Engineer: The target is the ribonuclease P protein component from Clostridia, or possibly one domain of it: MKNTVPLKKNSEFLRLYKKGKFFAGKNIVLYVMKNDLGINRLGITVGKKFGKSVKRNRMKRLIRENYRLYEEFVKKGYDLVFVARNTEQMPDFKDVKKEMKFLMKKLDIFEQEKYEQEKQSCLEDG

The starting minibinder, 89 residues long, is: NIPVSPEMAEVLKKLIKFSDKMMKKYDENPEGYALFRIAKGAGENKDLKQALYTLKSIIDFLEDQGDDKIATLKAKKFYKAIKDYIESN

Here is the predicted structure of the unmutated complex.
Amino acid sequence: MKNTVPLKKNSEFLRLYKKGKFFAGKNIVLYVMKNDLGINRLGITVGKKFGKSVKRNRMKRLIRENYRLYEEFVKKGYDLVFVARNTEQMPDFKDVKKEMKFLMKKLDIFEQEKYEQEKQSCLEDG
Amino acid sequence: NIPVSPEMAEVLKKLIKFSDKMMKKYDENPEGYALFRIAKGAGENKDLKQALYTLKSIIDFLEDQGDDKIATLKAKKFYKAIKDYIESN
């Protein structure tokens, strides 16, 4: 990750849960709060009720990998926490990808126009 | 969209009050605080499906804490009331 560092301290997570703007999706809740750092800080929470450690680690990896794909298009200067919800079915990579973009757009931290422009360039439709 | 009856609106008002109380109790527990904050928002928005989903997680959380059987019973009553309402509509 180029512009994001881990959110590590419990007090930082608690601040987002209490004061952060949030939106709850089917599988994921996203909390955001502006910081004064010029970079993003990322937290990922998957509780014990989600499943055993293999399932929890897979969910953390799905969220982290999708965030890495979107990072360039996430507005800078934000603390973000993604919290996995207990659901009947484990979401796959595409489910997490779609939901994470939706949540970031809902919370006004996703640069959709830049994303579409870069996506078009990367496809090299020439 | 499930229409919210006056009786269910009253249930949701009680859920909001319950959630406020629990947010104060779990003030230093990030998982608990976050769950009750989501439940409060679902009640305010009259979002029955969100309330139901979140109450399931709240019951699991409260049972895992094991320190408030009264709150656990209240959460289960909210869950059942909302579930039965959704299934009847």

Where do they meet?

Analyst: The binder's second helix lies against target L14, Y17, K18, F22 and V29, and the loop before it reaches K18. Its third helix meets target A24, K49 and R85. All structures and binding effects here are computed, with no experimental measurement behind them.

Engineer: Each round is compared with the best design so far, the parent sequence. Is Q50->D, in helix 3, tolerated without loss of affinity?

Analyst: No, predicted affinity is lost. Binder Q50 hydrogen-bonds to the target's A24 backbone and R85, while the aspartate variant has no reliable bound arrangement. Aspartate is shorter and cannot donate a hydrogen bond, which may matter here.

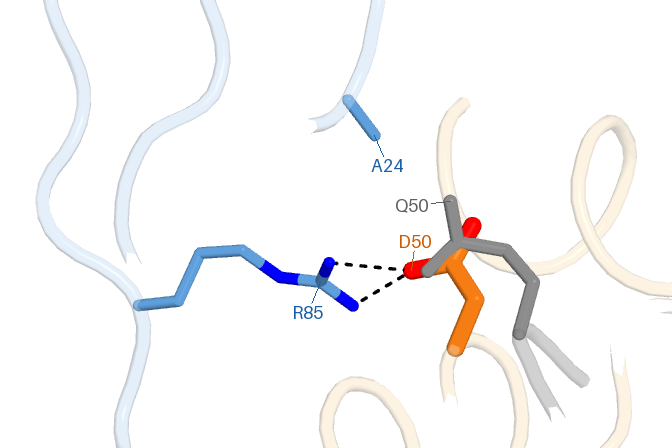
Q50->D near target A24 and R85, with the old side chain gray, the new one orange and target residues blue. Here and below, any dashes link polar atoms that lie close in one sampled model; only those that persist from model to model count as bonds in the text.

Engineer: If the binder carried R37->Q, in helix 2, would binding get stronger?

Analyst: No, it is predicted to weaken. Binder R37 hydrogen-bonds to the backbone of target Y17 and G20 and rests against Y17 and F22. With glutamine, the complex is left uncertain. It probably lacks the reach and multiple donors of arginine.

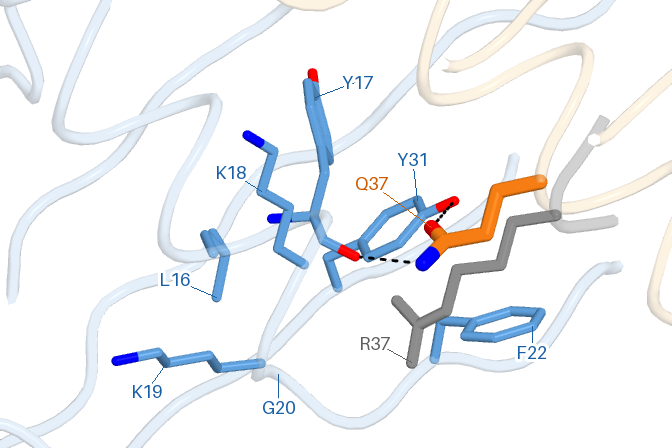
R37->Q with target Y17, G20, F22 and their neighbors.

Engineer: What do Y33->F in helix 2 and S57->E in helix 3 together do to affinity?

Analyst: They raise it greatly in the prediction. Binder S57 only grazes target N86, whereas E57 forms a salt bridge with target R85. F33 keeps the tyrosine's contact with target K18 but loses Y17, as does binder A34. The new charge pair is a plausible cause, though this round cannot separate the swaps. Both enter the parent sequence.

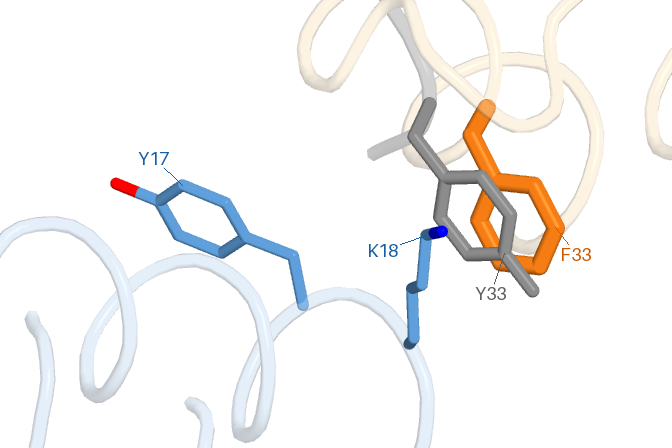
Y33->F beside target Y17 and K18.

Engineer: Is A34->L, in helix 2, tolerated?

Analyst: No, computed affinity falls sharply. Binder A34 just brushes target Y31, and leucine packs against that ring. The added contact doesn't explain the loss, although a branched side chain might fit awkwardly here.

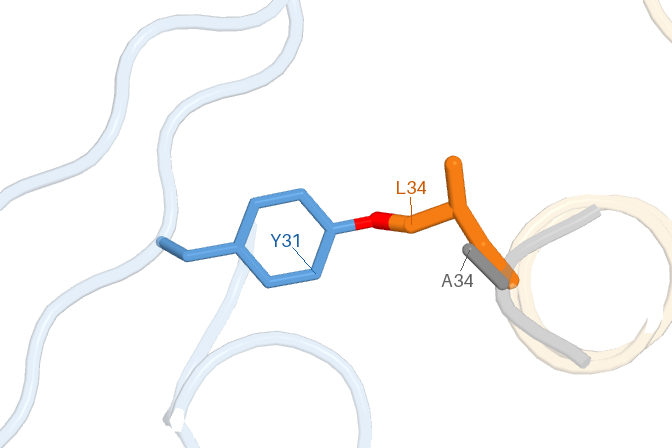
A34->L beside target Y31.

Engineer: Would Q50->V strengthen binding?

Analyst: No, it is expected to weaken it. Glutamine's hydrogen bonds to target A24 and R85 give way to glancing contact. Valine is short and nonpolar, so its side chain cannot replace them.

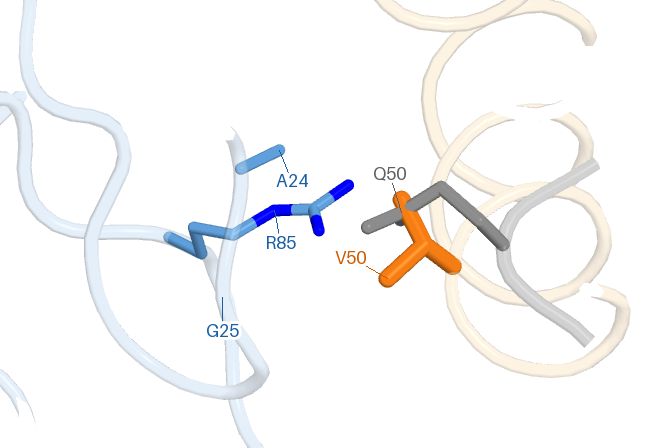
Q50->V with target A24, G25 and R85.

Engineer: What does T54->Y, in helix 3, do to affinity?

Analyst: It lowers predicted affinity by a wide margin. Binder T54 hydrogen-bonds to target R85, and the tyrosine variant has no dependable placement. Both residues carry a hydroxyl, but tyrosine holds it beyond a bulky ring that may not fit.

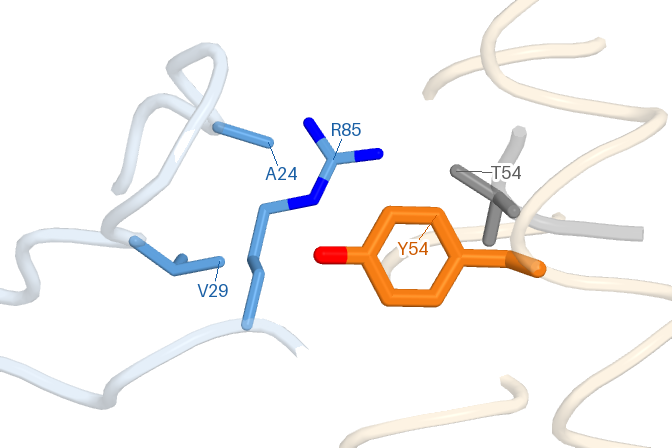
T54->Y with target A24, V29 and R85.

Engineer: Can the binder tolerate D27->R in the loop together with I38->T in helix 2?

Analyst: No, the predicted loss is large. Binder D27 has a salt bridge and a backbone hydrogen bond with target K18, and I38 nestles against target F22 and V29. The variant finds no convincing fit. Arginine could repel the lysine, and threonine offers less hydrophobic surface, so either may be responsible.

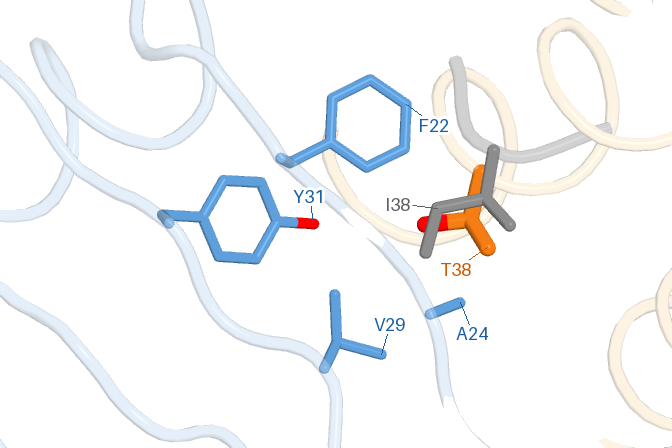
I38->T with target F22, A24, V29 and Y31.

Engineer: If the binder carried D27->W, would it bind more strongly?

Analyst: No, modelled binding weakens. Tryptophan keeps the backbone hydrogen bond and leans on target K18, but the salt bridge disappears. Packing against this lysine seems a poor substitute for pairing with its charge.

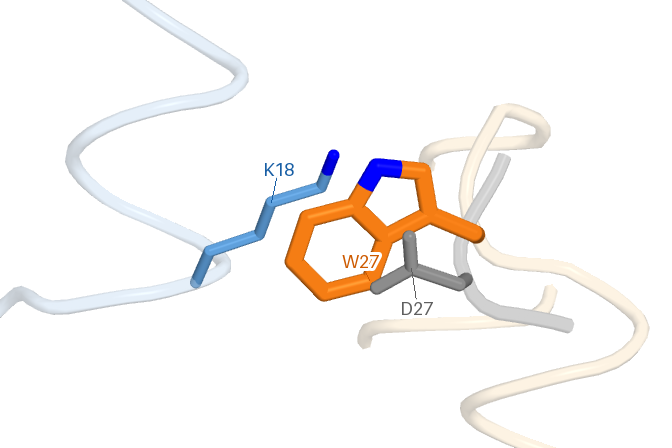
D27->W beside target K18.

Engineer: What do R37->M and I38->Q, neighbors in helix 2, do to affinity?

Analyst: They are predicted to lower it steeply, and the bound arrangement becomes uncertain. Methionine cannot supply arginine's hydrogen bonds to the target backbone at Y17 and G20. Glutamine puts a polar amide where isoleucine meets target F22 and V29. Their separate costs are unknown.

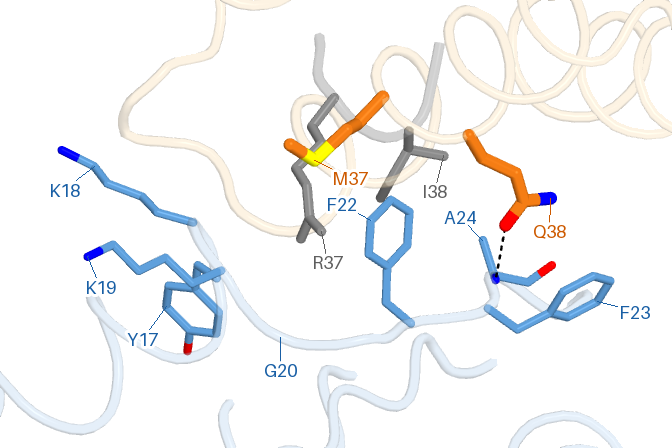
R37->M and I38->Q with target Y17, G20, F22 and nearby residues.

Engineer: Is D64->Y, in helix 3, tolerated?

Analyst: No, predicted affinity drops. Binder D64 forms a salt bridge with target K49, while tyrosine only lies against it. As at target K18, an aromatic ring apparently does not make up for the lost charge pair.

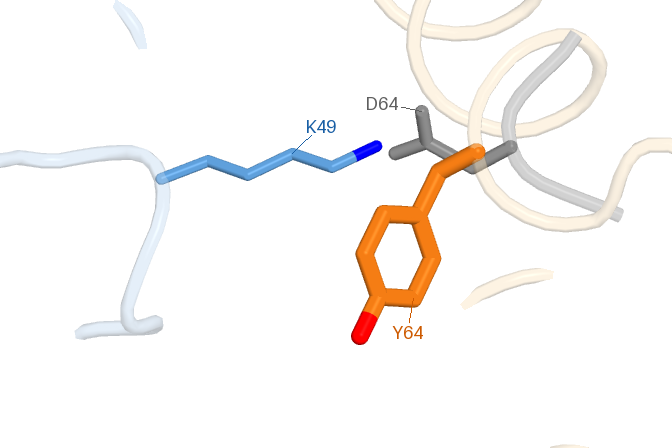
D64->Y beside target K49.

Engineer: Would P30->F with R37->W, both in helix 2, make binding stronger?

Analyst: No, it is computed to be far weaker, with no trustworthy complex. In the parent sequence, P30 sits against target L14 and Y17, and R37 bonds to the target backbone. Large rings could crowd this surface, and tryptophan is unlikely to reproduce those bonds. Neither swap can be singled out.

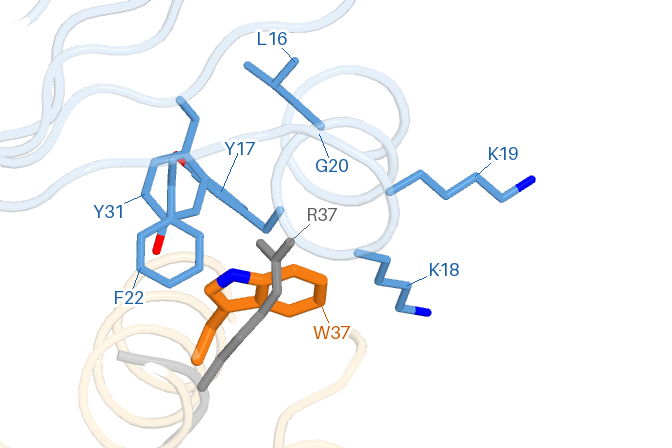
R37->W with target Y17, G20, F22 and surrounding residues.

Engineer: What does A34->R do to affinity?

Analyst: It raises it, according to the prediction. Where alanine scarcely reaches target Y31, arginine packs against target Y17, Y31 and V83. Its long, flexible chain and flat tip can lie along aromatic rings, which may explain why it fares differently from leucine. R34 joins the parent sequence.

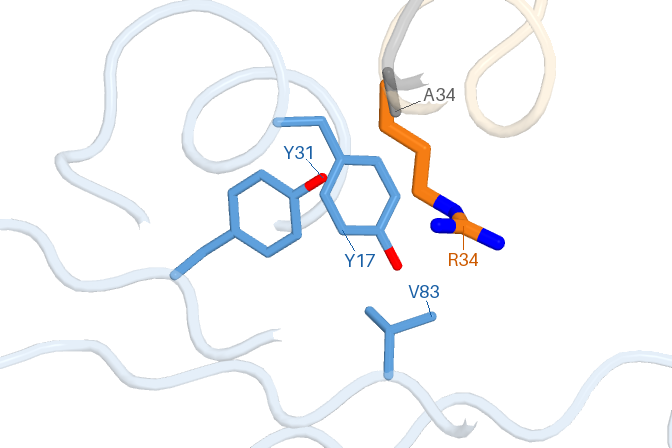
A34->R with target Y17, Y31 and V83.

Engineer: Is Q50->D tolerated in this updated parent sequence?

Analyst: No, affinity is again predicted to fall. This time aspartate forms a salt bridge with target R85, but glutamine's hydrogen bond to the target A24 backbone is gone. That suggests the backbone bond is worth more here than an extra charge pair.

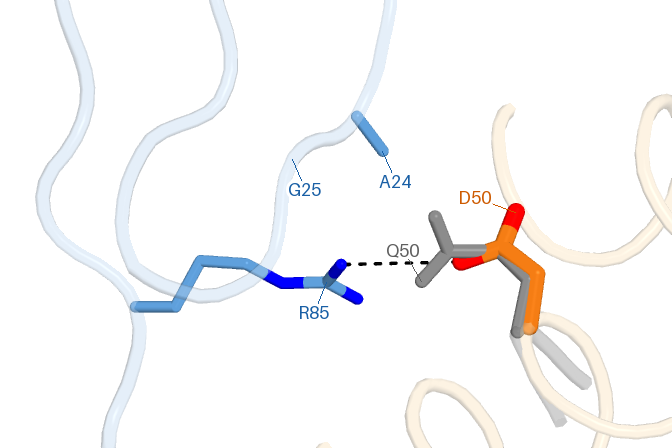
Q50->D with target A24, G25 and R85.

Engineer: If the binder went back to tyrosine with F33->Y, would binding get stronger?

Analyst: No, predicted binding stays about the same. In this background both rings contact target Y17 and K18, so the hydroxyl seems unimportant. That points to S57->E as the likelier source of the earlier joint gain. The parent sequence keeps F33.

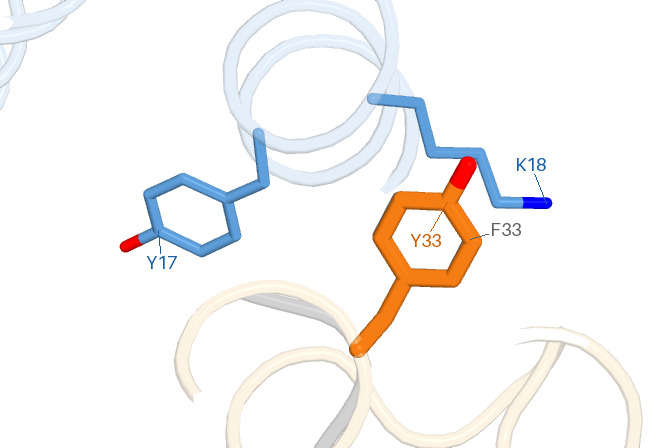
F33->Y beside target Y17 and K18.

Engineer: What do Q50->M and D64->E, both in helix 3, do to affinity?

Analyst: They lower modelled affinity. Methionine touches target A24 but loses the hydrogen bonds to A24 and R85. Glutamate preserves the salt bridge with target K49 and adds packing. Position 50 is the more suspicious change, though neither swap is isolated.

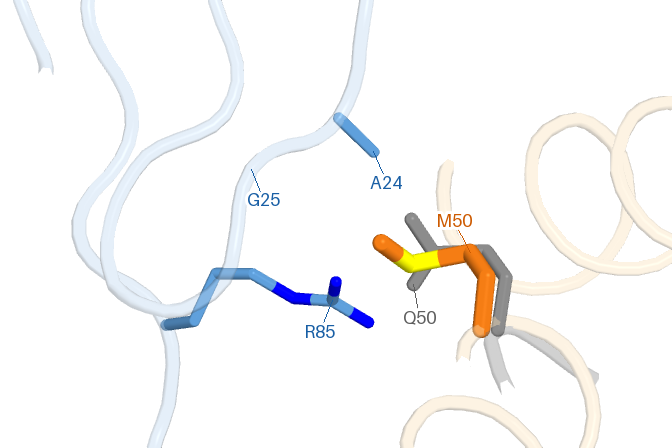
Q50->M with target A24, G25 and R85.

Engineer: Is G41->N, in helix 2, tolerated without loss of affinity?

Analyst: Yes, and predicted affinity even improves. Glycine makes no lasting contact, whereas asparagine settles against target F22, which binder R37 and I38 also touch. It probably helps by covering more of that ring, and replacing glycine may steady the helix. N41 is carried into the parent sequence.

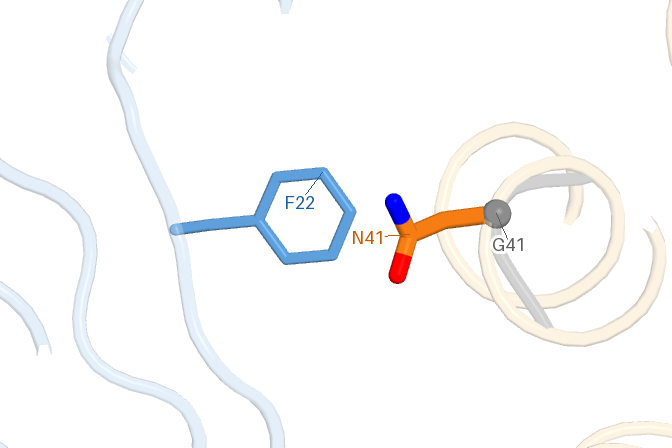
G41->N beside target F22.

Engineer: Would R37->P give stronger binding?

Analyst: No, weaker binding is expected. Proline still contacts target F22 but loses the hydrogen bonds to target Y17 and G20. Binder D27 also loses its salt bridge with target K18, while binder R34 gains a backbone hydrogen bond to target Y31. Proline may distort the helix, shifting these neighbors.

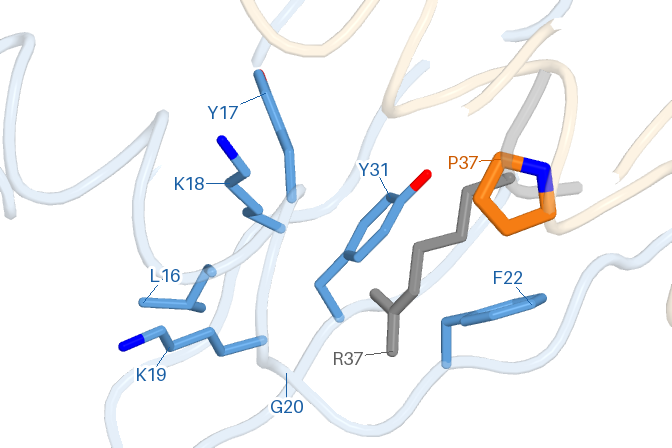
R37->P with target Y17, G20, F22, Y31 and adjacent residues.

Engineer: What do R34->M in helix 2 and E57->D in helix 3 do to affinity?

Analyst: They lower it substantially in the prediction. Methionine retains target Y31 and V83 but misses Y17. Binder E57 has a salt bridge with target R85 and a hydrogen bond to the N86 backbone, while aspartate merely skims N86. Both replacements are shorter, so lost reach could matter at either position.

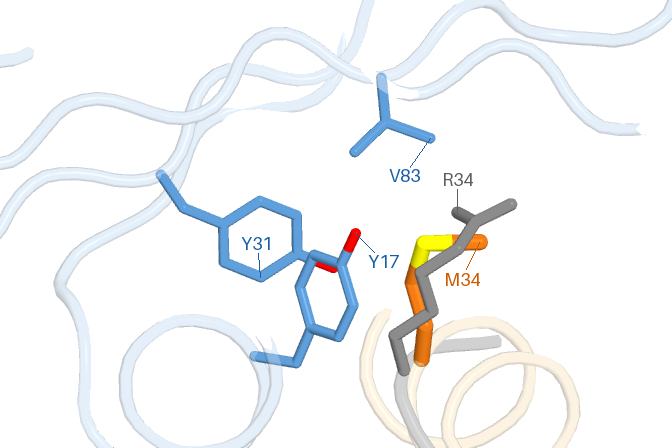
R34->M with target Y17, Y31 and V83.

Engineer: Are D27->S in the loop and Q50->R in helix 3 tolerated together?

Analyst: No, much of the predicted affinity is lost. Serine keeps the backbone hydrogen bond to target K18 but not the salt bridge. Arginine still touches target A24, yet loses the hydrogen bonds to A24 and R85 and brings positive charge near R85. Both swaps may contribute.

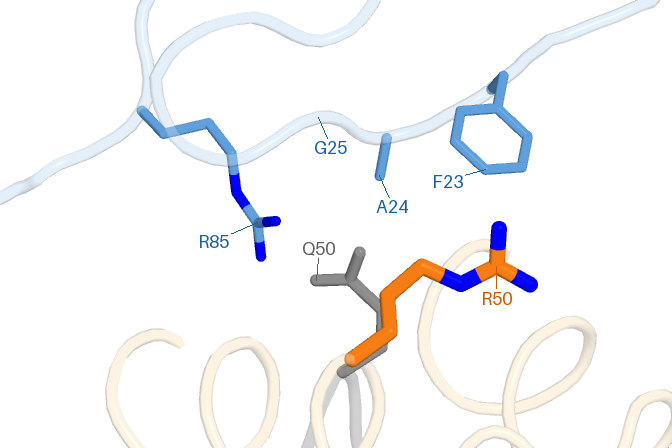
Q50->R with target F23, A24, G25 and R85.

Engineer: Which design comes out best overall?

Analyst: The one carrying Y33->F, A34->R, G41->N and S57->E. It is predicted to bind far better than the start, with a confidently modelled interface: NIPVSPEMAEVLKKLIKFSDKMMKKYDENPEGFRLFRIAKNAGENKDLKQALYTLKEIIDFLEDQGDDKIATLKAKKFYKAIKDYIESN

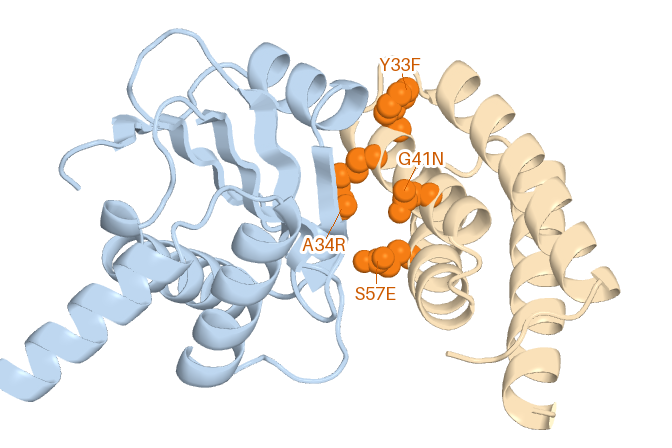
The whole final complex, with the target pale blue, the binder pale orange and side chains that differ from the start as orange spheres.

Engineer: So what does this target want from a binder?

Analyst: The predictions favor acidic partners for its basic residues: binder D27 for target K18, D64 for K49, and the long E57 for R85. They also favor hydrogen bonds to its backbone, from binder R37 to Y17 and G20 and from binder Q50 to A24. Every variant replacing either residue is predicted to bind less well. The small, polar binder T54 also suits target R85.

Over the aromatic patch, the predictions favor arginine at binder position 34, spanning target Y17, Y31 and V83, and asparagine at 41 against target F22. Either phenylalanine or tyrosine serves at 33. Binder P30 and I38 provide hydrophobic contact, though they are only changed alongside other swaps. Binder K56 pairs with target E88 in the final model, but is never varied.

The predictions argue against trading salt bridges for aromatic packing, giving up the backbone bonds, or placing leucine at 34 or tyrosine at 54. They favor extra contact that leaves the existing polar pairings intact.